# Shaping a nanobody interface against an EthD domain protein

The starting design is a 125-residue nanobody (VHH) that rests all three of its CDR loops against an EthD domain-containing protein from Coleophoma. All structures and binding effects described here are computed, and none has been measured.

Target sequence: MGVQMVVTIWRKDGMSREEFIDYWTKIHAPKLMNSVPALKKYVTKYTQHPLKSVETTSSEEPDGVAVFTADSKEDLDMVFQSKEFFEHVAPDNENYVKEMKTIILSDDEMVTVYERDPK

Starting design: QVQLQESGGGLVQAGGSLRLSCAASGHISSIQIVGWFRQAPGKEREFVGAIGLIIRSISYADSVKDRFTISRDNAKNTVYLEMNNLKPEDTAVYYCAARRLWSPKLGNEELYDYWGQGTQVTVSS

Co-folded model of the target and the binder:
Amino acid sequence: MGVQMVVTIWRKDGMSREEFIDYWTKIHAPKLMNSVPALKKYVTKYTQHPLKSVETTSSEEPDGVAVFTADSKEDLDMVFQSKEFFEHVAPDNENYVKEMKTIILSDDEMVTVYERDPK
Amino acid sequence: QVQLQESGGGLVQAGGSLRLSCAASGHISSIQIVGWFRQAPGKEREFVGAIGLIIRSISYADSVKDRFTISRDNAKNTVYLEMNNLKPEDTAVYYCAARRLWSPKLGNEELYDYWGQGTQVTVSS
């Protein structure tokens, strides 16, 4: 049982995809990990997915996807509605983000179509 | 396919308080940000404040900072603008607006996808 917060990110105008990936992975992510104590308490997995495999210059294509896994929506709120996030992390988004879209996926609404037995 | 409806406008004396509501209907799960704007007669529409619905983002125009508060009621899909210590200069038509995408510039009205019809607020001296 759990939830995933999926954040799709378009890079800031004037920033190359390589510059975006460097900032996002080497500056922004460490800032989030170091500035928001609630993250390690309530998020069980955090992954970044740079979209390098498709070469594109179109600004309409996204540049990365972040995924945060937690046990509940309330646990995600402890992180992303927190004062620490608002004060220290959200302002950093203007350094590398043009736009982003966040959706929340819940296991309560999940339909499993196939799953291989574990090894 | 999002509809926004403001309510709660009216006449109030200077120093008074008023709470506006912005009710959203339709495909509301697509909304990331709700913002408030206002337009006084003969003036350009200006940003008042905005709130992020999923990731915490709160911003206010300097002119209303410390007097206005934006809040929300997730159960009713409603965002509120609580206006305190009202001044004659706050007289305007107030609009709520919503956007499907987050961006750093919460006050950029060109990025808002949906707009309400507006509600009149008049502050008498």

Numbering runs sequentially along each chain, not by an antibody scheme, and residues belong to the binder unless marked as the target's.

CDR2 lies mainly against a helical stretch, where I55, R56 and I58 meet target F85 and F86. CDR3 follows a strand, with L101 against target E99 and K101 and the backbone of W102 paired with that of target M100. From CDR1, Q32 reaches the same strand at target K101 and T102. Each round makes one or more swaps in the reference, the best design so far.

## The target strand and the neighbouring helix

Round 1 makes the swap R100K in CDR3, where the arginine only grazes target K101. Predicted binding is essentially unchanged, and the starting design remains the reference. The lysine is just as peripheral, which suggests that either positive side chain serves. Elsewhere, the L53 backbone gains a hydrogen bond to target Q81, while L101 loses contact with target E99.

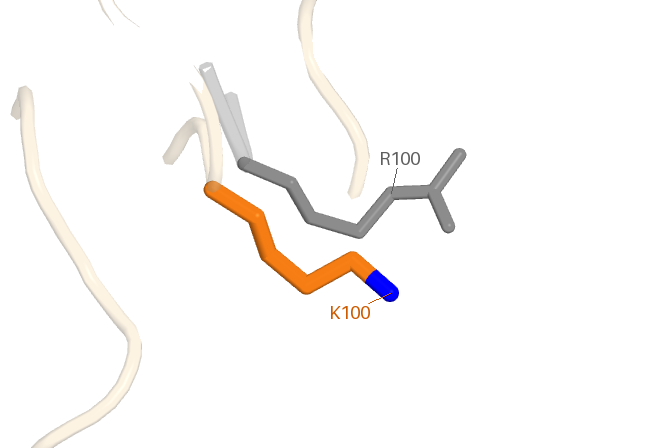
R100K, with the old side chain gray and the new one orange; target residues are blue in the close-ups, but none is near enough to appear here. In every panel, a dashed line is a polar contact in that particular model; the description keeps to bonds found in a majority of the models.

Round 2 tries I55H/I58W in CDR2, where I55 lies against target M5 and F85, and I58 against target F86. The pair is predicted to impair binding and is dropped. The variant has no reliable placement on the target, so its contacts are unknown. A polar histidine may suit this hydrophobic patch poorly, or tryptophan may be too bulky, but the two effects cannot be separated.

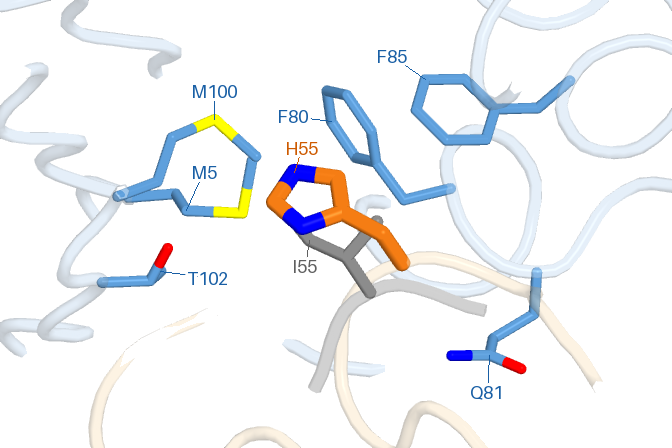
I55H, shown with target M5, F80, Q81, F85, M100 and T102.

In round 3, Q32E replaces the CDR1 glutamine that leans on target K101 and hydrogen-bonds to the backbone of target T102. Predicted binding is stronger, and this design becomes the reference. E32 keeps the backbone bond and adds one to the side chain of target T102. New hydrogen bonds also link the backbones of S30 and R100 to target K101, and that of L53 to target Q81. Glutamate has the reach of glutamine but is a stronger hydrogen-bond acceptor, which probably helps it hold the threonine.

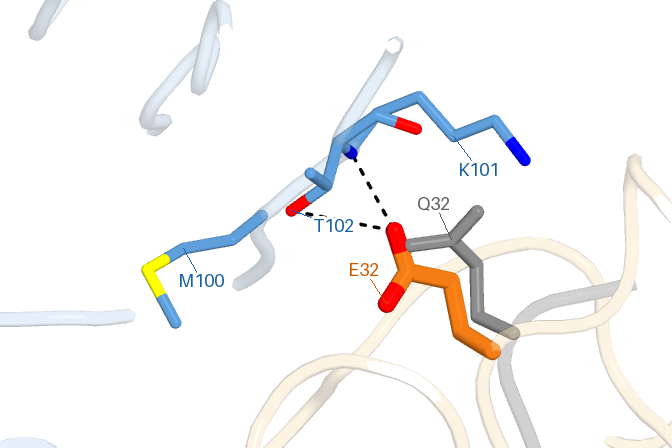
Q32E beside target M100, K101 and T102.

Round 4 introduces L101K/S103Y in CDR3. In the reference, L101 rests on target E99 and K101, and S103 hydrogen-bonds to the backbone of target K98. The variant ranks far lower and is set aside. No dependable binding arrangement emerges. The new lysine might be repelled by target K101, and tyrosine might not fit where serine approaches the strand, though neither swap is tested alone.

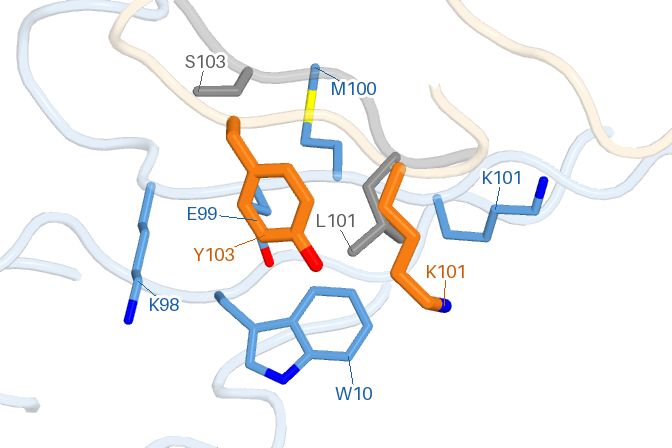
L101K/S103Y laid onto the earlier design's pose, with target W10, K98, E99, M100 and K101.

Round 5 combines swaps in separate loops, E32W/R56L. E32 is hydrogen-bonded to target T102, while R56 pairs its backbone with that of target F80 and lies along target Q81 and F86. Predicted binding is much weaker, so the reference stands. The modelled complex is too uncertain for contacts to be read. Tryptophan cannot accept hydrogen bonds as the carboxylate does, and leucine lacks the length and polar tip of arginine, so either could contribute.

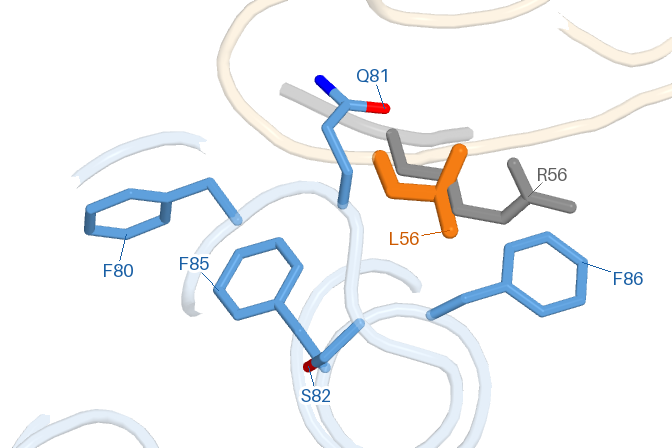
R56L, shown with target F80, Q81, S82, F85 and F86.

## The rim of the site and the CDR2 loop

Round 6 makes the swap L111K, at a CDR3 leucine that only brushes target E99. It is predicted to improve binding, and K111 joins E32 in the reference. The lysine forms a salt bridge with target E99, the likely source of the gain, since a long, positive side chain can engage a carboxylate to which leucine offers little. Packing also extends elsewhere: I54 reaches target I104, I55 target T102, and W102 target E94. S103, however, gives up its bond to target K98.

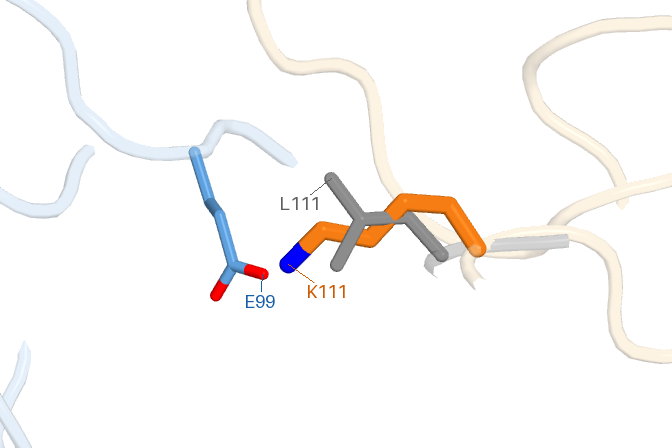
L111K beside target E99.

Round 7 tests E32D/R56L. Here E32 touches target K101 and T102 and hydrogen-bonds to the latter, while R56 bonds to the backbones of target F80 and Q81 and lies against target Q81 and F86. The pair is predicted to diminish binding sharply and is not kept. Its position on the target cannot be assigned with confidence. Aspartate retains the charge but may be too short to reach target T102. Sharing R56L with round 5 casts suspicion on that swap, although position 32 also changes in both.

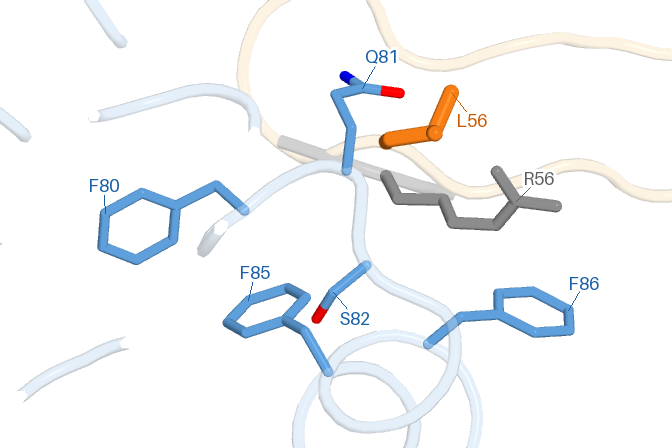
R56L laid onto the earlier design's pose, near target F80, Q81, S82, F85 and F86.

In round 8, S57G removes a CDR2 side chain that makes only glancing contact with target F86. The design ranks far lower, and serine stays. Glycine is equally marginal to target F86, but E32 and I55 no longer pack against target T102, and I54 leaves target I104. Direct contact at position 57 does not explain so large an effect. One possibility is that the backbone freedom of glycine loosens the loop that presents I55, R56 and I58.

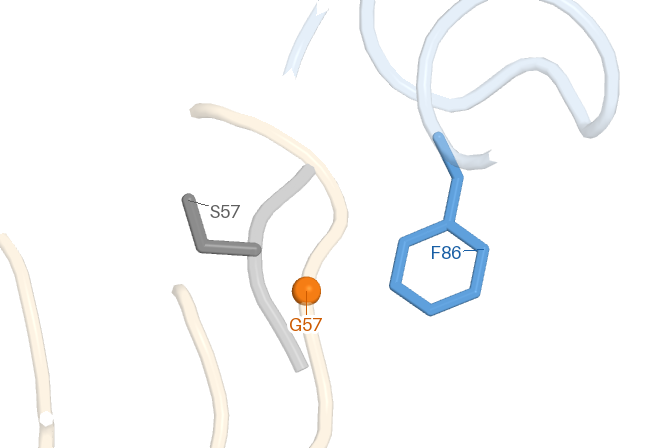
S57G beside target F86.

## CDR3 packing and positions behind the contact surface

Round 9 exchanges one isomer for another with L101I, at a leucine that now rests on target K101. Predicted binding is weaker, and the leucine is retained. Isoleucine contacts target E99 instead. Although R72 gains a hydrogen bond to target Q81, S30 loses its bond to target K101, and packing is lost between E32 and target T102 and between I54 and target I104. Branching closer to the backbone may shift how the loops sit, which would make shape matter as well as hydrophobicity.

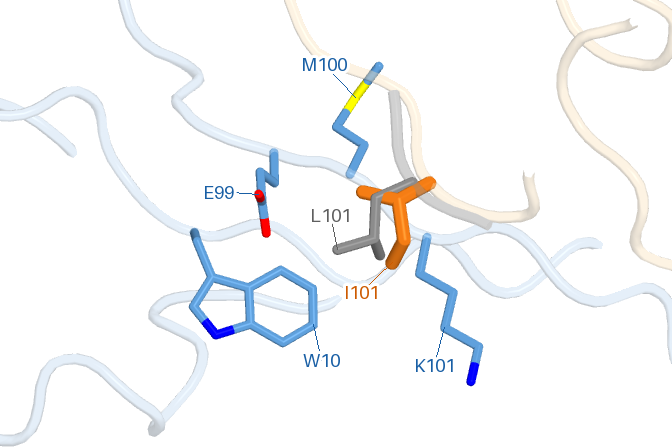
L101I, shown with target W10, E99, M100 and K101.

Round 10 makes the swap V34M at a CDR1 position with no persistent target contact. The variant ranks about level with the reference and is not adopted. Methionine makes no lasting contact either, and the position appears to tolerate the longer side chain.

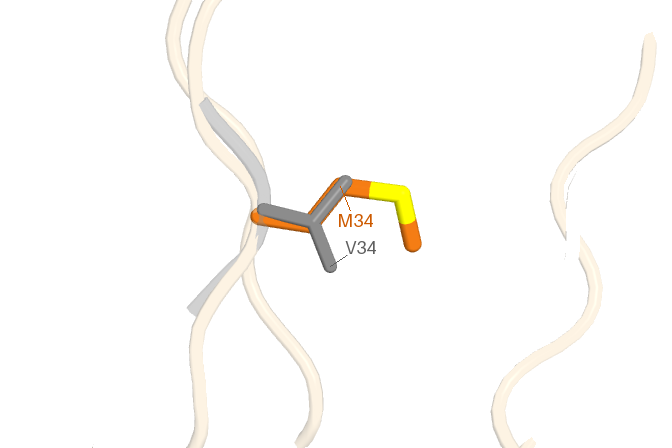
V34M, with no target residue close enough to be drawn.

Round 11 applies R56Q/W102S. R56 engages target F80, Q81 and F86, while W102 spreads across target N93, E94, V97 and M100 and pairs with the backbone of target M100. The combination is predicted to impair binding severely and is discarded. Q56 keeps most of the arginine's contacts but loses the hydrogen bond to the backbone of target Q81, and S102 keeps only the backbone pairing. I58 also leaves target F86. A new salt bridge from R99 to target E99 and packing of P104 against target N93 and V97 evidently do not compensate. Losing the indole ring is a plausible cost, but its share cannot be separated from that of R56Q.

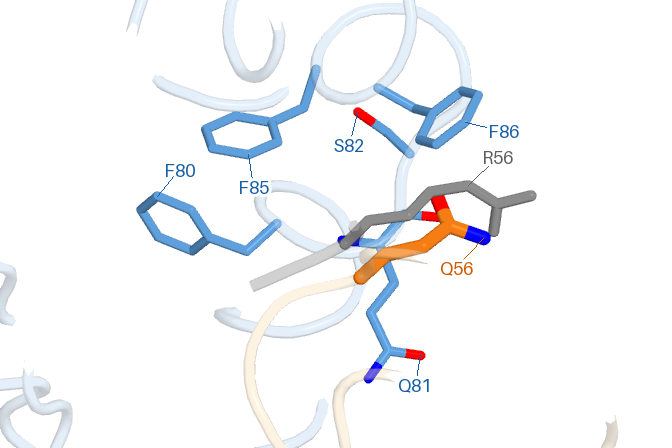
R56Q, shown with target F80, Q81, S82, F85 and F86.

Round 12 tests V34M/L106M, at CDR1 and CDR3 positions that both lack sustained contact with the target. The pair is predicted to boost binding, and both swaps enter the reference. Neither methionine settles against the target. Elsewhere, I55 moves from target M5 to target F80, R99 forms a salt bridge with target E99, and S103 regains its bond to target K98, while packing of E32 on target T102 and of I54 on target I104 is lost. Because V34M alone makes little difference, the gain seems to require L106M, by itself or together with M34. The effect is presumably indirect, perhaps through the way CDR3 folds against the nanobody.

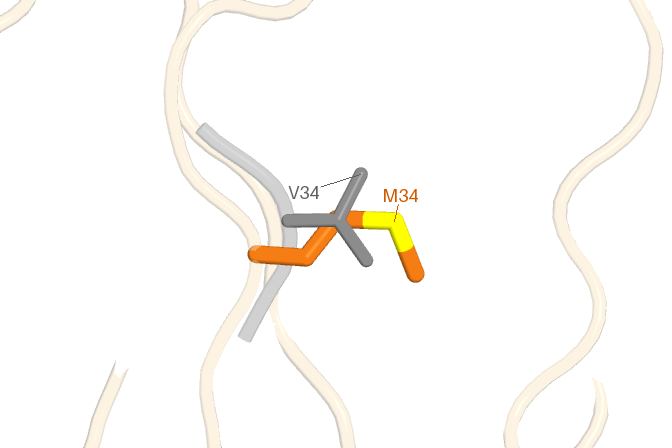
Close-up of V34M, which has no target residue near enough to show.

## Backbone bonds and side chains along the strand

Round 13 repeats R100K, now that the R100 backbone hydrogen-bonds to target K101. Predicted binding stays about the same, and the reference keeps arginine. Lysine preserves the bond, as expected of a main-chain contact. As in round 1, the two basic residues appear interchangeable.

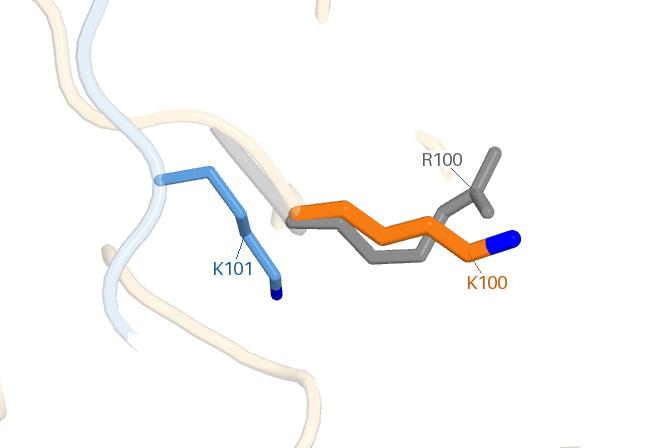
R100K beside target K101.

In round 14, W102G removes the ring that covers target N93, V97 and M100 from a residue whose backbone pairs with target M100. The variant ranks lower and is not carried forward. The backbone bond survives, but the ring's packing disappears, and new contacts of P104 with target N93 and E32 with target T102 do not make up for it. This single swap suggests that the broad surface of tryptophan contributes in its own right.

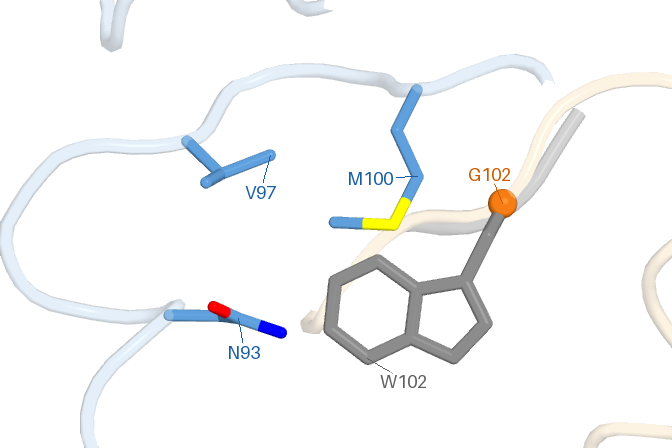
W102G, shown with target N93, V97 and M100.

Round 15 makes the swap S103G, at the serine that hydrogen-bonds to the backbone of target K98. It is predicted to diminish binding, so serine remains. Glycine scarcely reaches target K98, R99 loses its salt bridge with target E99, and P104 parts from target V97. The missing hydroxyl and a more flexible backbone may both loosen this stretch of CDR3.

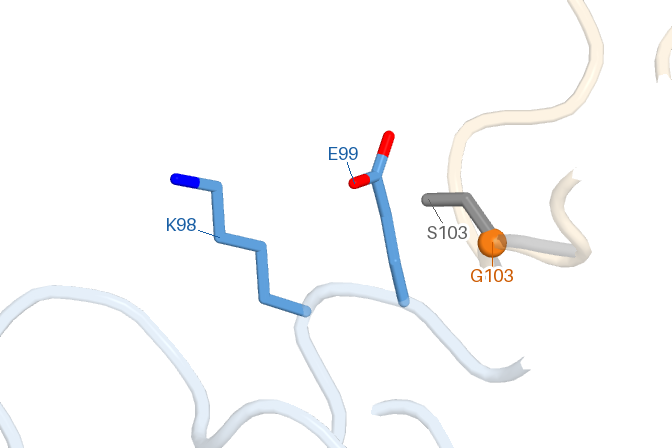
S103G beside target K98 and E99.

Round 16 introduces E32Y, where the glutamate touches target K101 and hydrogen-bonds to the backbone and side chain of target T102. Predicted binding is far weaker, and the swap is rejected. Tyrosine lies across target M100, K101 and T102 and still bonds to the threonine's side chain, but not to its backbone. Also lost are the contacts of S30 with target K101, I58 with target F86, and R99 with target E99. The large ring probably displaces the binder, so that added local packing comes at a cost across the interface.

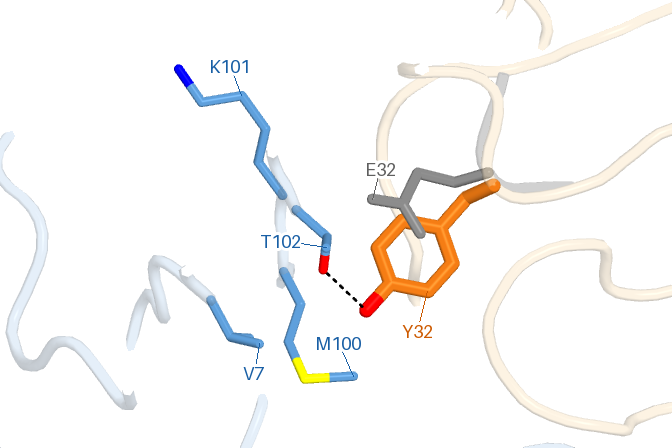
E32Y, shown with target V7, M100, K101 and T102.

## The assembled interface

The best design is the reference established in round 12, Q32E/V34M/L106M/L111K. It ranks far higher than the starting design, and its interface is predicted with confidence.

Final design: QVQLQESGGGLVQAGGSLRLSCAASGHISSIEIMGWFRQAPGKEREFVGAIGLIIRSISYADSVKDRFTISRDNAKNTVYLEMNNLKPEDTAVYYCAARRLWSPKMGNEEKYDYWGQGTQVTVSS

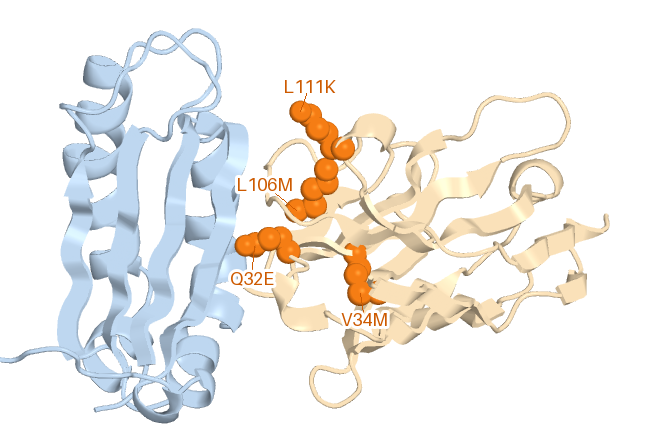
The whole final complex, with the target pale blue, the binder pale orange and the side chains that differ from the start as orange spheres.

Along the target strand, the predictions favor glutamate at binder position 32 to hydrogen-bond with target T102, and lysine at 111 to pair with target E99, which R99 also engages. In the middle of CDR3 they favor leucine at 101, the broad ring of tryptophan at 102 and the small hydroxyl side chain of serine at 103. Position 100 accepts either arginine or lysine. Behind the contact surface, methionine at 106 is favored in the company of methionine at 34.

Against target F80, F85 and F86, the preferred designs keep isoleucine at binder positions 55 and 58 and arginine at 56, although that evidence comes only from paired swaps. The predictions argue against a bulky aromatic at 32, isoleucine at 101, and glycine at 57, 102 or 103. Position 57 calls for particular care, because a residue that hardly meets the target can still matter greatly to predicted binding.